Student: The target is a winged helix-turn-helix domain-containing protein from Archaea.

Target sequence: MNDIMSLFGDQAGKLWQTLHDRGPLSEQELLSVAHFTEPQLHTAVGWLARENKIRKEQNNFMLGETNLVPMIGKDAGKIWRALEIWGEVDVTSLSRLSRIVEHDVFTAVGWLAREGKIDGAIHNFNEKKVMFWLK

Starting binder: SLLDRYSADDFRRARRILERRIEIAASGEGAEEKRKAYVRSLSEEDRELLRRVKYDMIRRELDKLEAEDLLDQVRAFAERIAEFEELAAAQ

Predicted starting complex, target first:
Amino acid sequence: MNDIMSLFGDQAGKLWQTLHDRGPLSEQELLSVAHFTEPQLHTAVGWLARENKIRKEQNNFMLGETNLVPMIGKDAGKIWRALEIWGEVDVTSLSRLSRIVEHDVFTAVGWLAREGKIDGAIHNFNEKKVMFWLK
Amino acid sequence: SLLDRYSADDFRRARRILERRIEIAASGEGAEEKRKAYVRSLSEEDRELLRRVKYDMIRRELDKLEAEDLLDQVRAFAERIAEFEELAAAQ
């Protein structure tokens, strides 16, 4: 049984280690060379940003004090509000309801999960078959 | 197609759950504790019913709703579910 805290923490650890070992990498390099899926990568970014461990410069992700708070924090607030009102919803529905593209929804979810504010049920995370709700 | 999948009672139950969440979200101070207590009070059957109805309705009806802010959006959605309840009851 995989709870989302364990899954998202492991994904964030993989991203951290990849950037530690290889230095700055673009999203495309992380997907193609480090074999992240888009859901895995985007949730890991949100998680590490909440820990103040990742930044983005000139389309590259790298370890460092985050510069992603303004964007991710705004999206996280919208996703939190959507879950407060709508209850349990899948990620595709969250994207449609909040008007936030799916990869940014995953980033916001990674941030909220690191804050301990959400839980979820995973059928198939990489195929985006996952549901979230507020703790 | 939705009328083939859900009875009037299904729509009514889903609507009532959603309306309760709207009231809690709008209540201000204490909303978080009220939400947690309400969620704990729901049977798994009712929670699953609401999840399925939301998914189907969002897929088929959301683009037809005027969307300004999230609370107004969900109120319009609950009204749309009520319309389906009436249509299903007329079968």

Tutor: Every structure and every effect on binding here is a computed prediction, not a measurement.

Student: What does Leu50Tyr/Lys54Ala do in the binder's third helix?

Tutor: Predicted affinity rises, and this mutant becomes the parent. Leu50 has no stable contact, whereas Tyr50 lies against target Trp86 and hydrogen-bonds to its backbone. Ala54 gives up lysine's hydrogen bonds to the target backbone at Trp86 and Glu88, but rests against that tryptophan, as binder Leu18 now does. Better enclosure of the ring may explain the gain, though neither mutation can be credited alone.

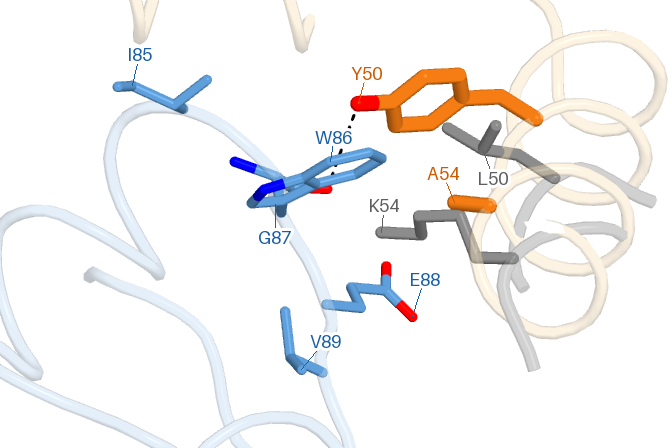
Leu50Tyr/Lys54Ala beside target Trp86 and Glu88, with old side chains in gray, new ones in orange and target residues in blue. The close-ups each come from a single predicted structure, whose polar contacts are dashed; the text follows the consensus of the predictions, so the two can differ.

Student: What about Ala54Phe/Tyr55Ser?

Tutor: It is predicted to bind far worse. Phe54 touches target Trp86 and Val89, but binder Ile58 loses its contact with that tryptophan, and Ser55 hardly reaches target Asp90, where tyrosine rested. Either crowding at 54 or lost packing at 55 could be responsible.

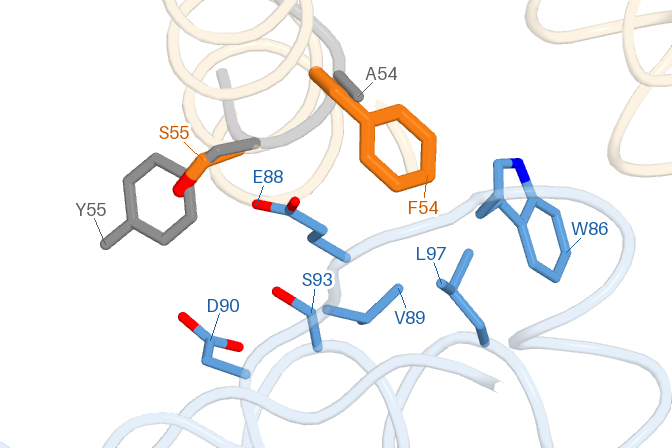
Ala54Phe/Tyr55Ser near target Trp86, Val89 and Asp90.

Student: And Arg21Tyr/Leu62Asp?

Tutor: Predicted affinity falls sharply, and the binder shifts position. In helix 1, Tyr21 still meets target Ile85 but lacks arginine's hydrogen bonds to the backbone of Glu84 and Ile85. In helix 3, Asp62 only grazes target Arg96, against which leucine packed, despite their opposite charges.

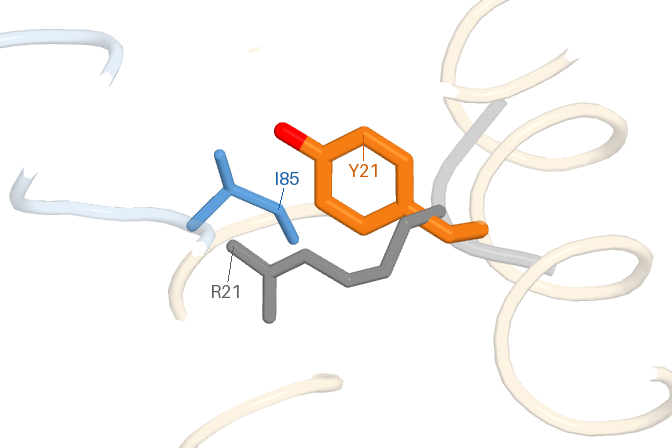
Arg21Tyr beside target Ile85, with the parent overlaid on the mutant's pose.

Student: How does Arg59Phe fare in helix 3?

Tutor: It is expected to be a much weaker binder. Both residues hydrogen-bond to target Arg96 through their own backbone, so the contacts do not explain the drop.

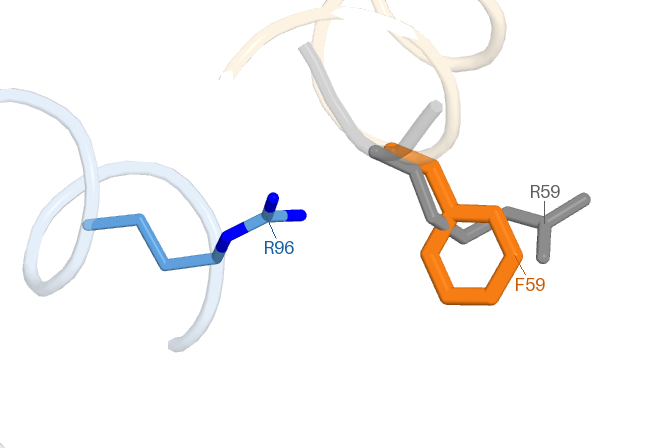
Arg59Phe next to target Arg96.

Student: What happens with Ile22Tyr/Asp63Ser?

Tutor: Predicted affinity is lower. Tyr22 loses isoleucine's faint contact with target Ile85, and neutral Ser63 cannot keep aspartate's salt bridge to target Arg96. The backbone of binder Ile58 also loses its hydrogen bond to that arginine. A looser hold there is plausible, but the two effects cannot be separated.

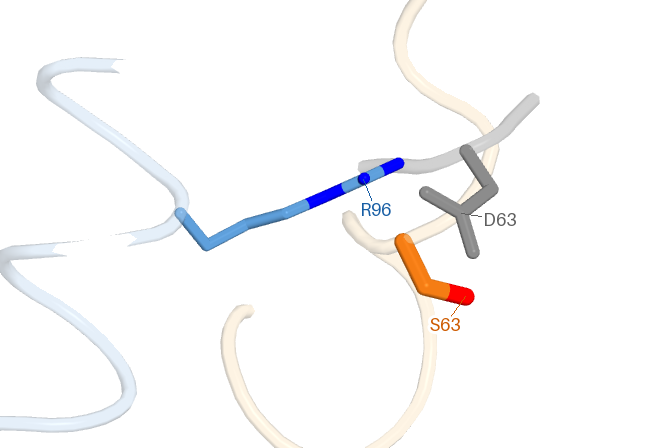
Asp63Ser beside target Arg96.

Student: And Arg35Ala/Leu62Met?

Tutor: That mutant is predicted to bind much worse. In helix 2, Arg35 lies along target Glu84 and Leu134 and hydrogen-bonds to the backbone of Lys135, all of which alanine is too short to do. Met62 adds contact with target Leu97, and binder Lys36 picks up the backbone bond, but these gains apparently do not compensate.

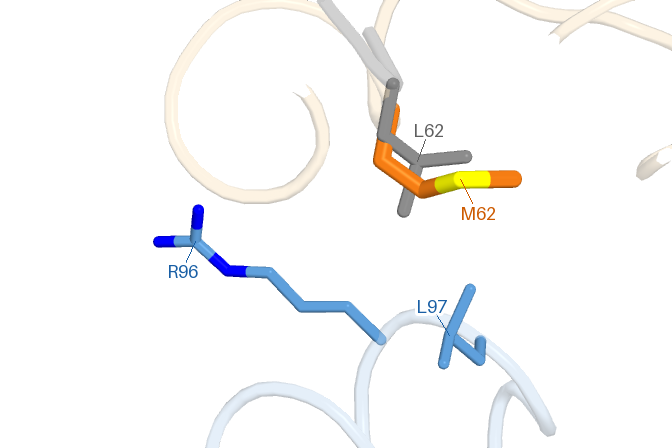
Leu62Met near target Arg96 and Leu97.

Student: What does Phe77Met do in helix 4?

Tutor: Predicted affinity is higher, so Met77 joins the parent. Both side chains sit against target Trp86, and the contacts alone give no reason for the difference. Flexible methionine may fit around the tryptophan more easily than a rigid ring does.

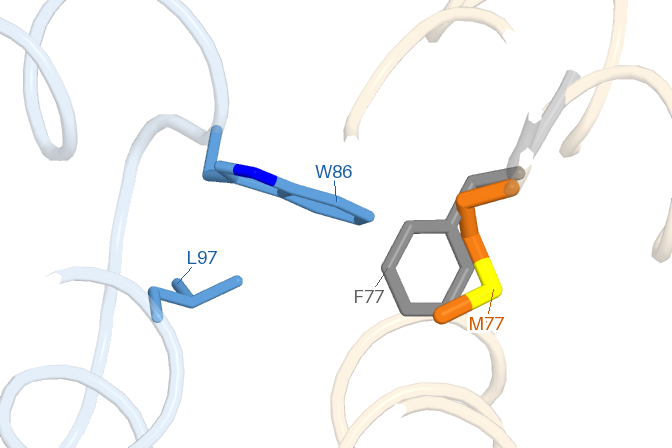
Phe77Met beside target Trp86 and Leu97.

Student: How about Leu65Val?

Tutor: Predicted affinity is about the same, and the parent keeps leucine. Neither residue at this loop position makes lasting contact with the target.

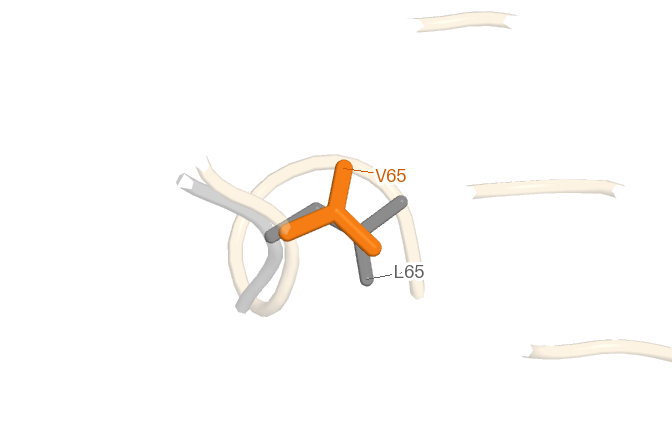
Leu65Val, with no target residue close enough to show.

Student: And Glu68Gln, in the same loop?

Tutor: It is predicted to bind about as well, and is not kept. Both side chains only brush target Arg99. The salt bridge from binder Arg51 to target Glu88 disappears without evident cost.

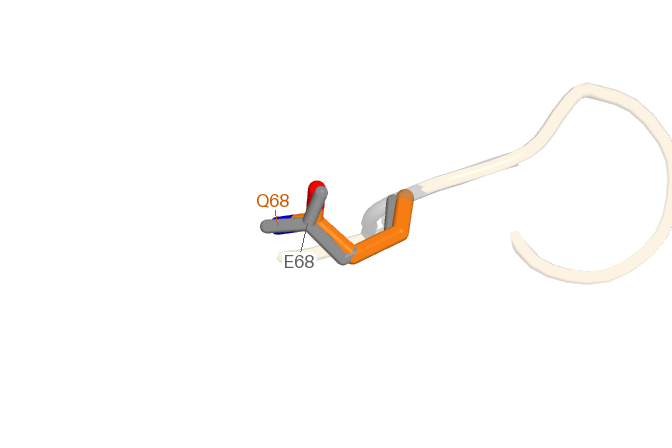
Glu68Gln, with no target residue near enough to draw.

Student: What comes of Asp63Gln/Met77Ser?

Tutor: Predicted affinity falls steeply, and the binder cannot be placed reliably, so its new contacts are unknown. The mutations remove both the charge that pairs with target Arg96 and the hydrophobic side chain against target Trp86. Either loss could matter.

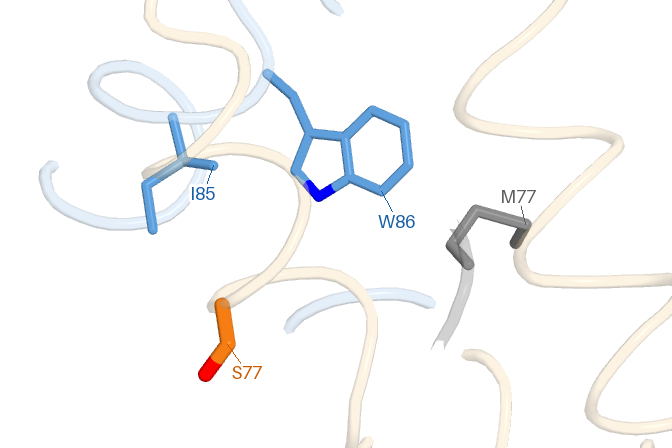
Met77Ser near target Ile85 and Trp86, with the mutant overlaid on the parent's pose.

Student: What about Tyr55Ser on its own?

Tutor: Predicted affinity hardly moves, and Tyr55 stays. Serine gives up most of the contact with target Asp90, so that packing seems dispensable. This points to Phe54 as the likelier problem in Ala54Phe/Tyr55Ser, although the parent has since gained Met77.

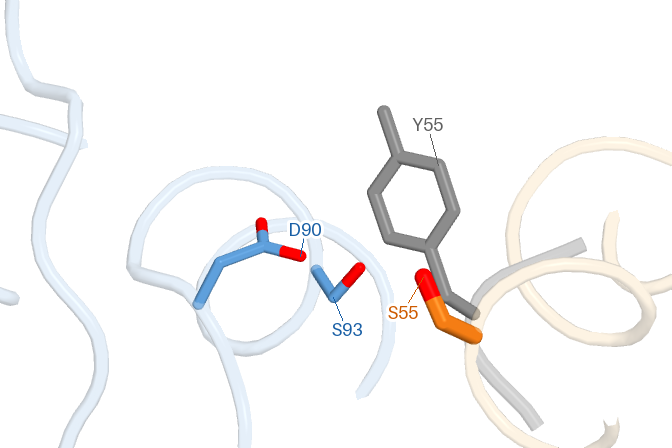
Tyr55Ser near target Asp90 and Ser93.

Student: How does Val74Gly fare in helix 4?

Tutor: It is predicted to bind better and becomes the parent. Valine contacts target Ile85 and Trp86, whereas glycine scarcely meets the tryptophan. Meanwhile binder Leu71 gains target Arg81 and Ile85, and binder Leu70 trades target Ile85 for Lys78. Glycine usually destabilizes a helix, but removing a branched side chain may let this one settle more comfortably against the target.

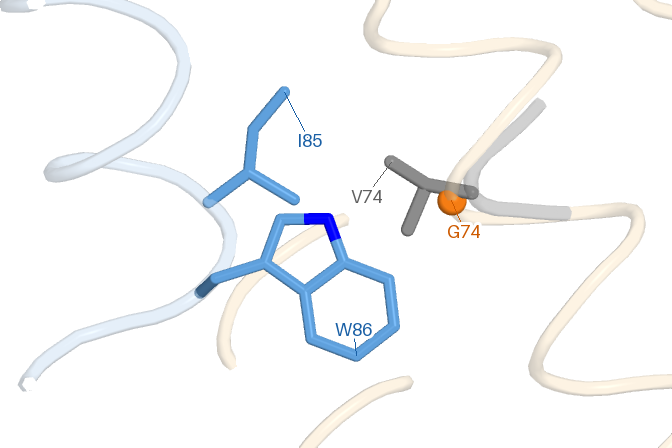
Val74Gly beside target Ile85 and Trp86.

Student: And Arg21Gln/Ile58Phe?

Tutor: Predicted affinity is far lower, with no dependable model of the complex. In the parent, Arg21 hydrogen-bonds to the target backbone at Leu83, Glu84 and Ile85, while Ile58 nestles among target Trp86, Ser93 and Leu97. Shorter, neutral glutamine may miss those bonds, and phenylalanine may be too bulky.

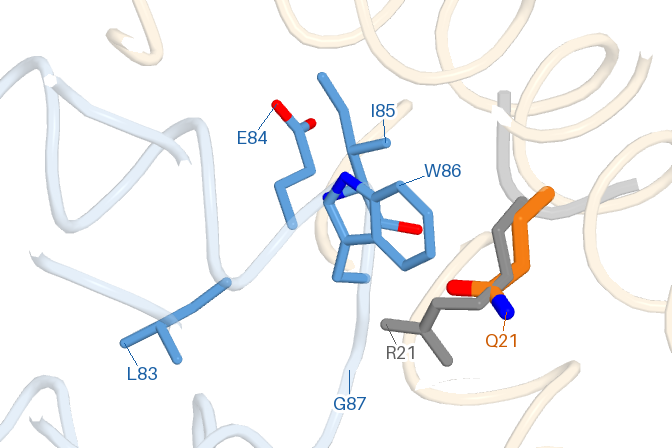
Arg21Gln near target Leu83 through Gly87, with the mutant laid onto the parent's pose.

Student: What does Gly74Ser do?

Tutor: It is expected to be a comparable binder, so glycine remains. Serine touches and hydrogen-bonds to target Trp86, while other contacts rearrange and binder Asp63 loses its salt bridge to target Arg96. Taken with valine, this suggests that small size is what suits position 74.

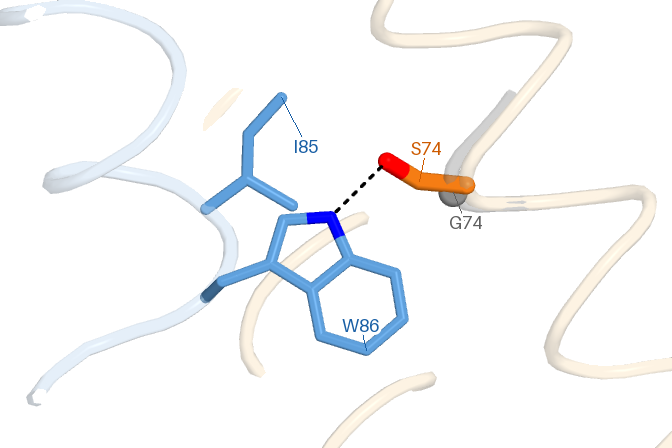
Gly74Ser next to target Ile85 and Trp86.

Student: How about Arg21Tyr/Tyr50Leu?

Tutor: It is predicted to bind far worse, and its placement is too uncertain to read contacts from. Leucine cannot make Tyr50's hydrogen bond to the backbone of target Trp86, and tyrosine is unlikely to reproduce Arg21's bonds nearby. The pair probably weakens two holds on the same stretch of target.

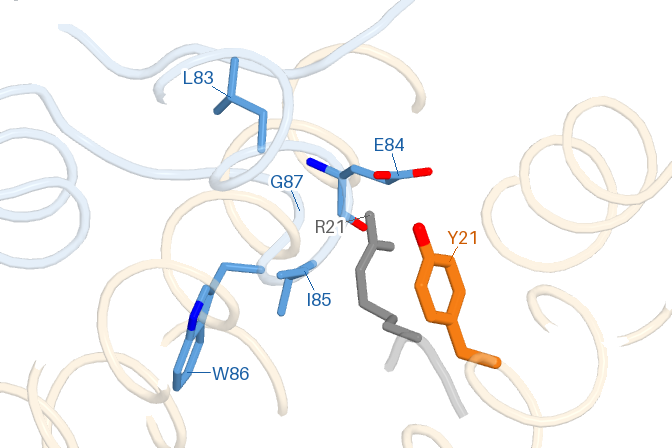
Arg21Tyr near target Leu83 through Gly87, with the mutant superimposed on the parent's pose.

Student: And Lys36Glu in helix 2?

Tutor: Predicted affinity is essentially unchanged, and lysine stays. Either residue only skims target Lys135, which may be why reversing the charge matters little. Binder Arg35 loses its hydrogen bond to that residue's backbone, so this bond alone seems not to be essential.

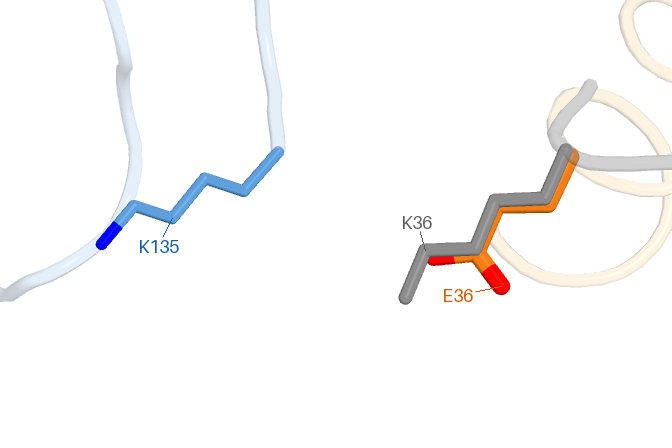
Lys36Glu beside target Lys135.

Student: What happens with Arg21Ala?

Tutor: It is expected to be a far weaker binder, and no trustworthy arrangement emerges. This single mutation isolates Arg21. Alanine has neither its reach across target Ile85 and Trp86 nor its hydrogen-bond donors. Arginine probably caps the end of the target helix, where exposed backbone carbonyls favor a positive charge, which fits the losses in the tyrosine and glutamine mutants too.

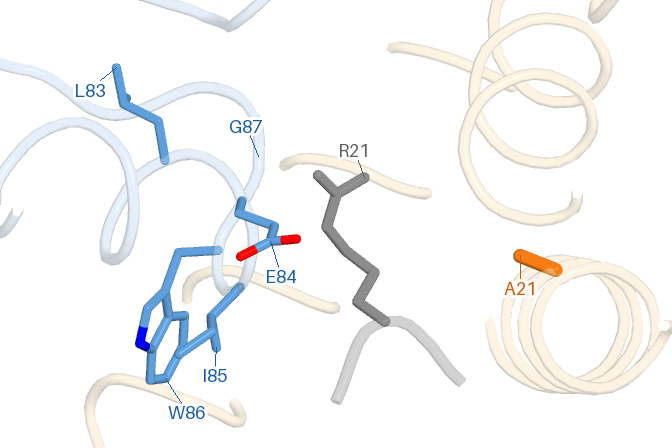
Arg21Ala near target Leu83 through Gly87, with the mutant overlaid on the parent's pose.

Student: And Gln73Leu in helix 4?

Tutor: Predicted affinity stays about level, and glutamine is retained. Leucine keeps the contact with target Leu97 but loses the hydrogen bond to its backbone, while binder Leu70 gains target Ala82. The bond may be worth little, or the packing may offset it.

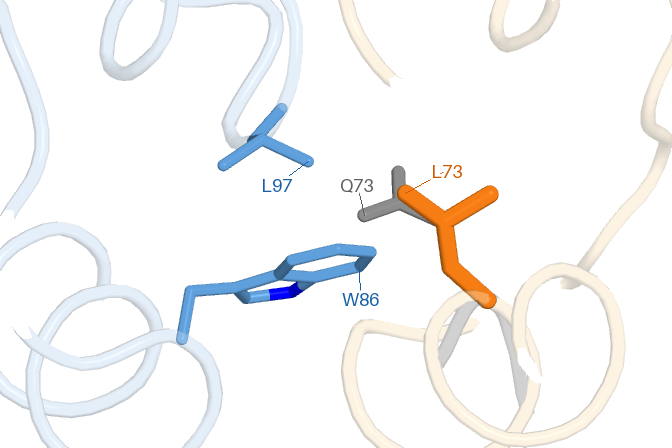
Gln73Leu near target Trp86 and Leu97.

Student: Which design comes out best overall?

Tutor: The one carrying Leu50Tyr/Lys54Ala/Val74Gly/Phe77Met. Its predicted affinity is far higher than the starting binder's, and its interface is modelled with confidence.

Final binder: SLLDRYSADDFRRARRILERRIEIAASGEGAEEKRKAYVRSLSEEDRELYRRVAYDMIRRELDKLEAEDLLDQGRAMAERIAEFEELAAAQ

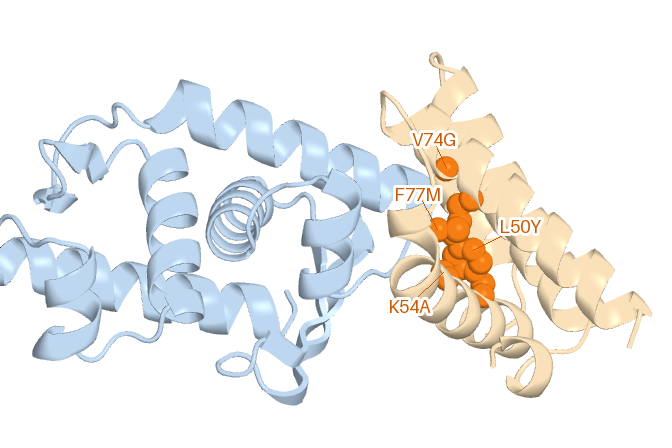
The final complex, with the target in pale blue, the binder in pale orange and side chains that differ from the start as orange spheres.

Student: So what does this target want from a binder?

Tutor: The predictions favor arginine at binder position 21, bonding to the target backbone from Leu83 to Ile85, and a close but uncrowded pocket around target Trp86. The binder lines that pocket with Leu18, Tyr50, Ala54, Ile58 and Met77. Tyr50 and Ala54 are supported as a pair, methionine is preferred to phenylalanine at 77, and glycine or serine to valine at nearby 74.

They also favor keeping binder Arg59 beside target Arg96. Hydrophobic Leu62 and acidic Asp63 on the same binder helix, and Arg35 reaching toward target Leu134, look worth preserving, though that evidence comes only from double mutants. Binder positions 36, 55, 65, 68 and 73 tolerate the substitutions tried. The changes to avoid are replacing Arg21, putting phenylalanine at 59 and, less certainly, placing bulky rings at 54 or 58 or a small polar residue at 77.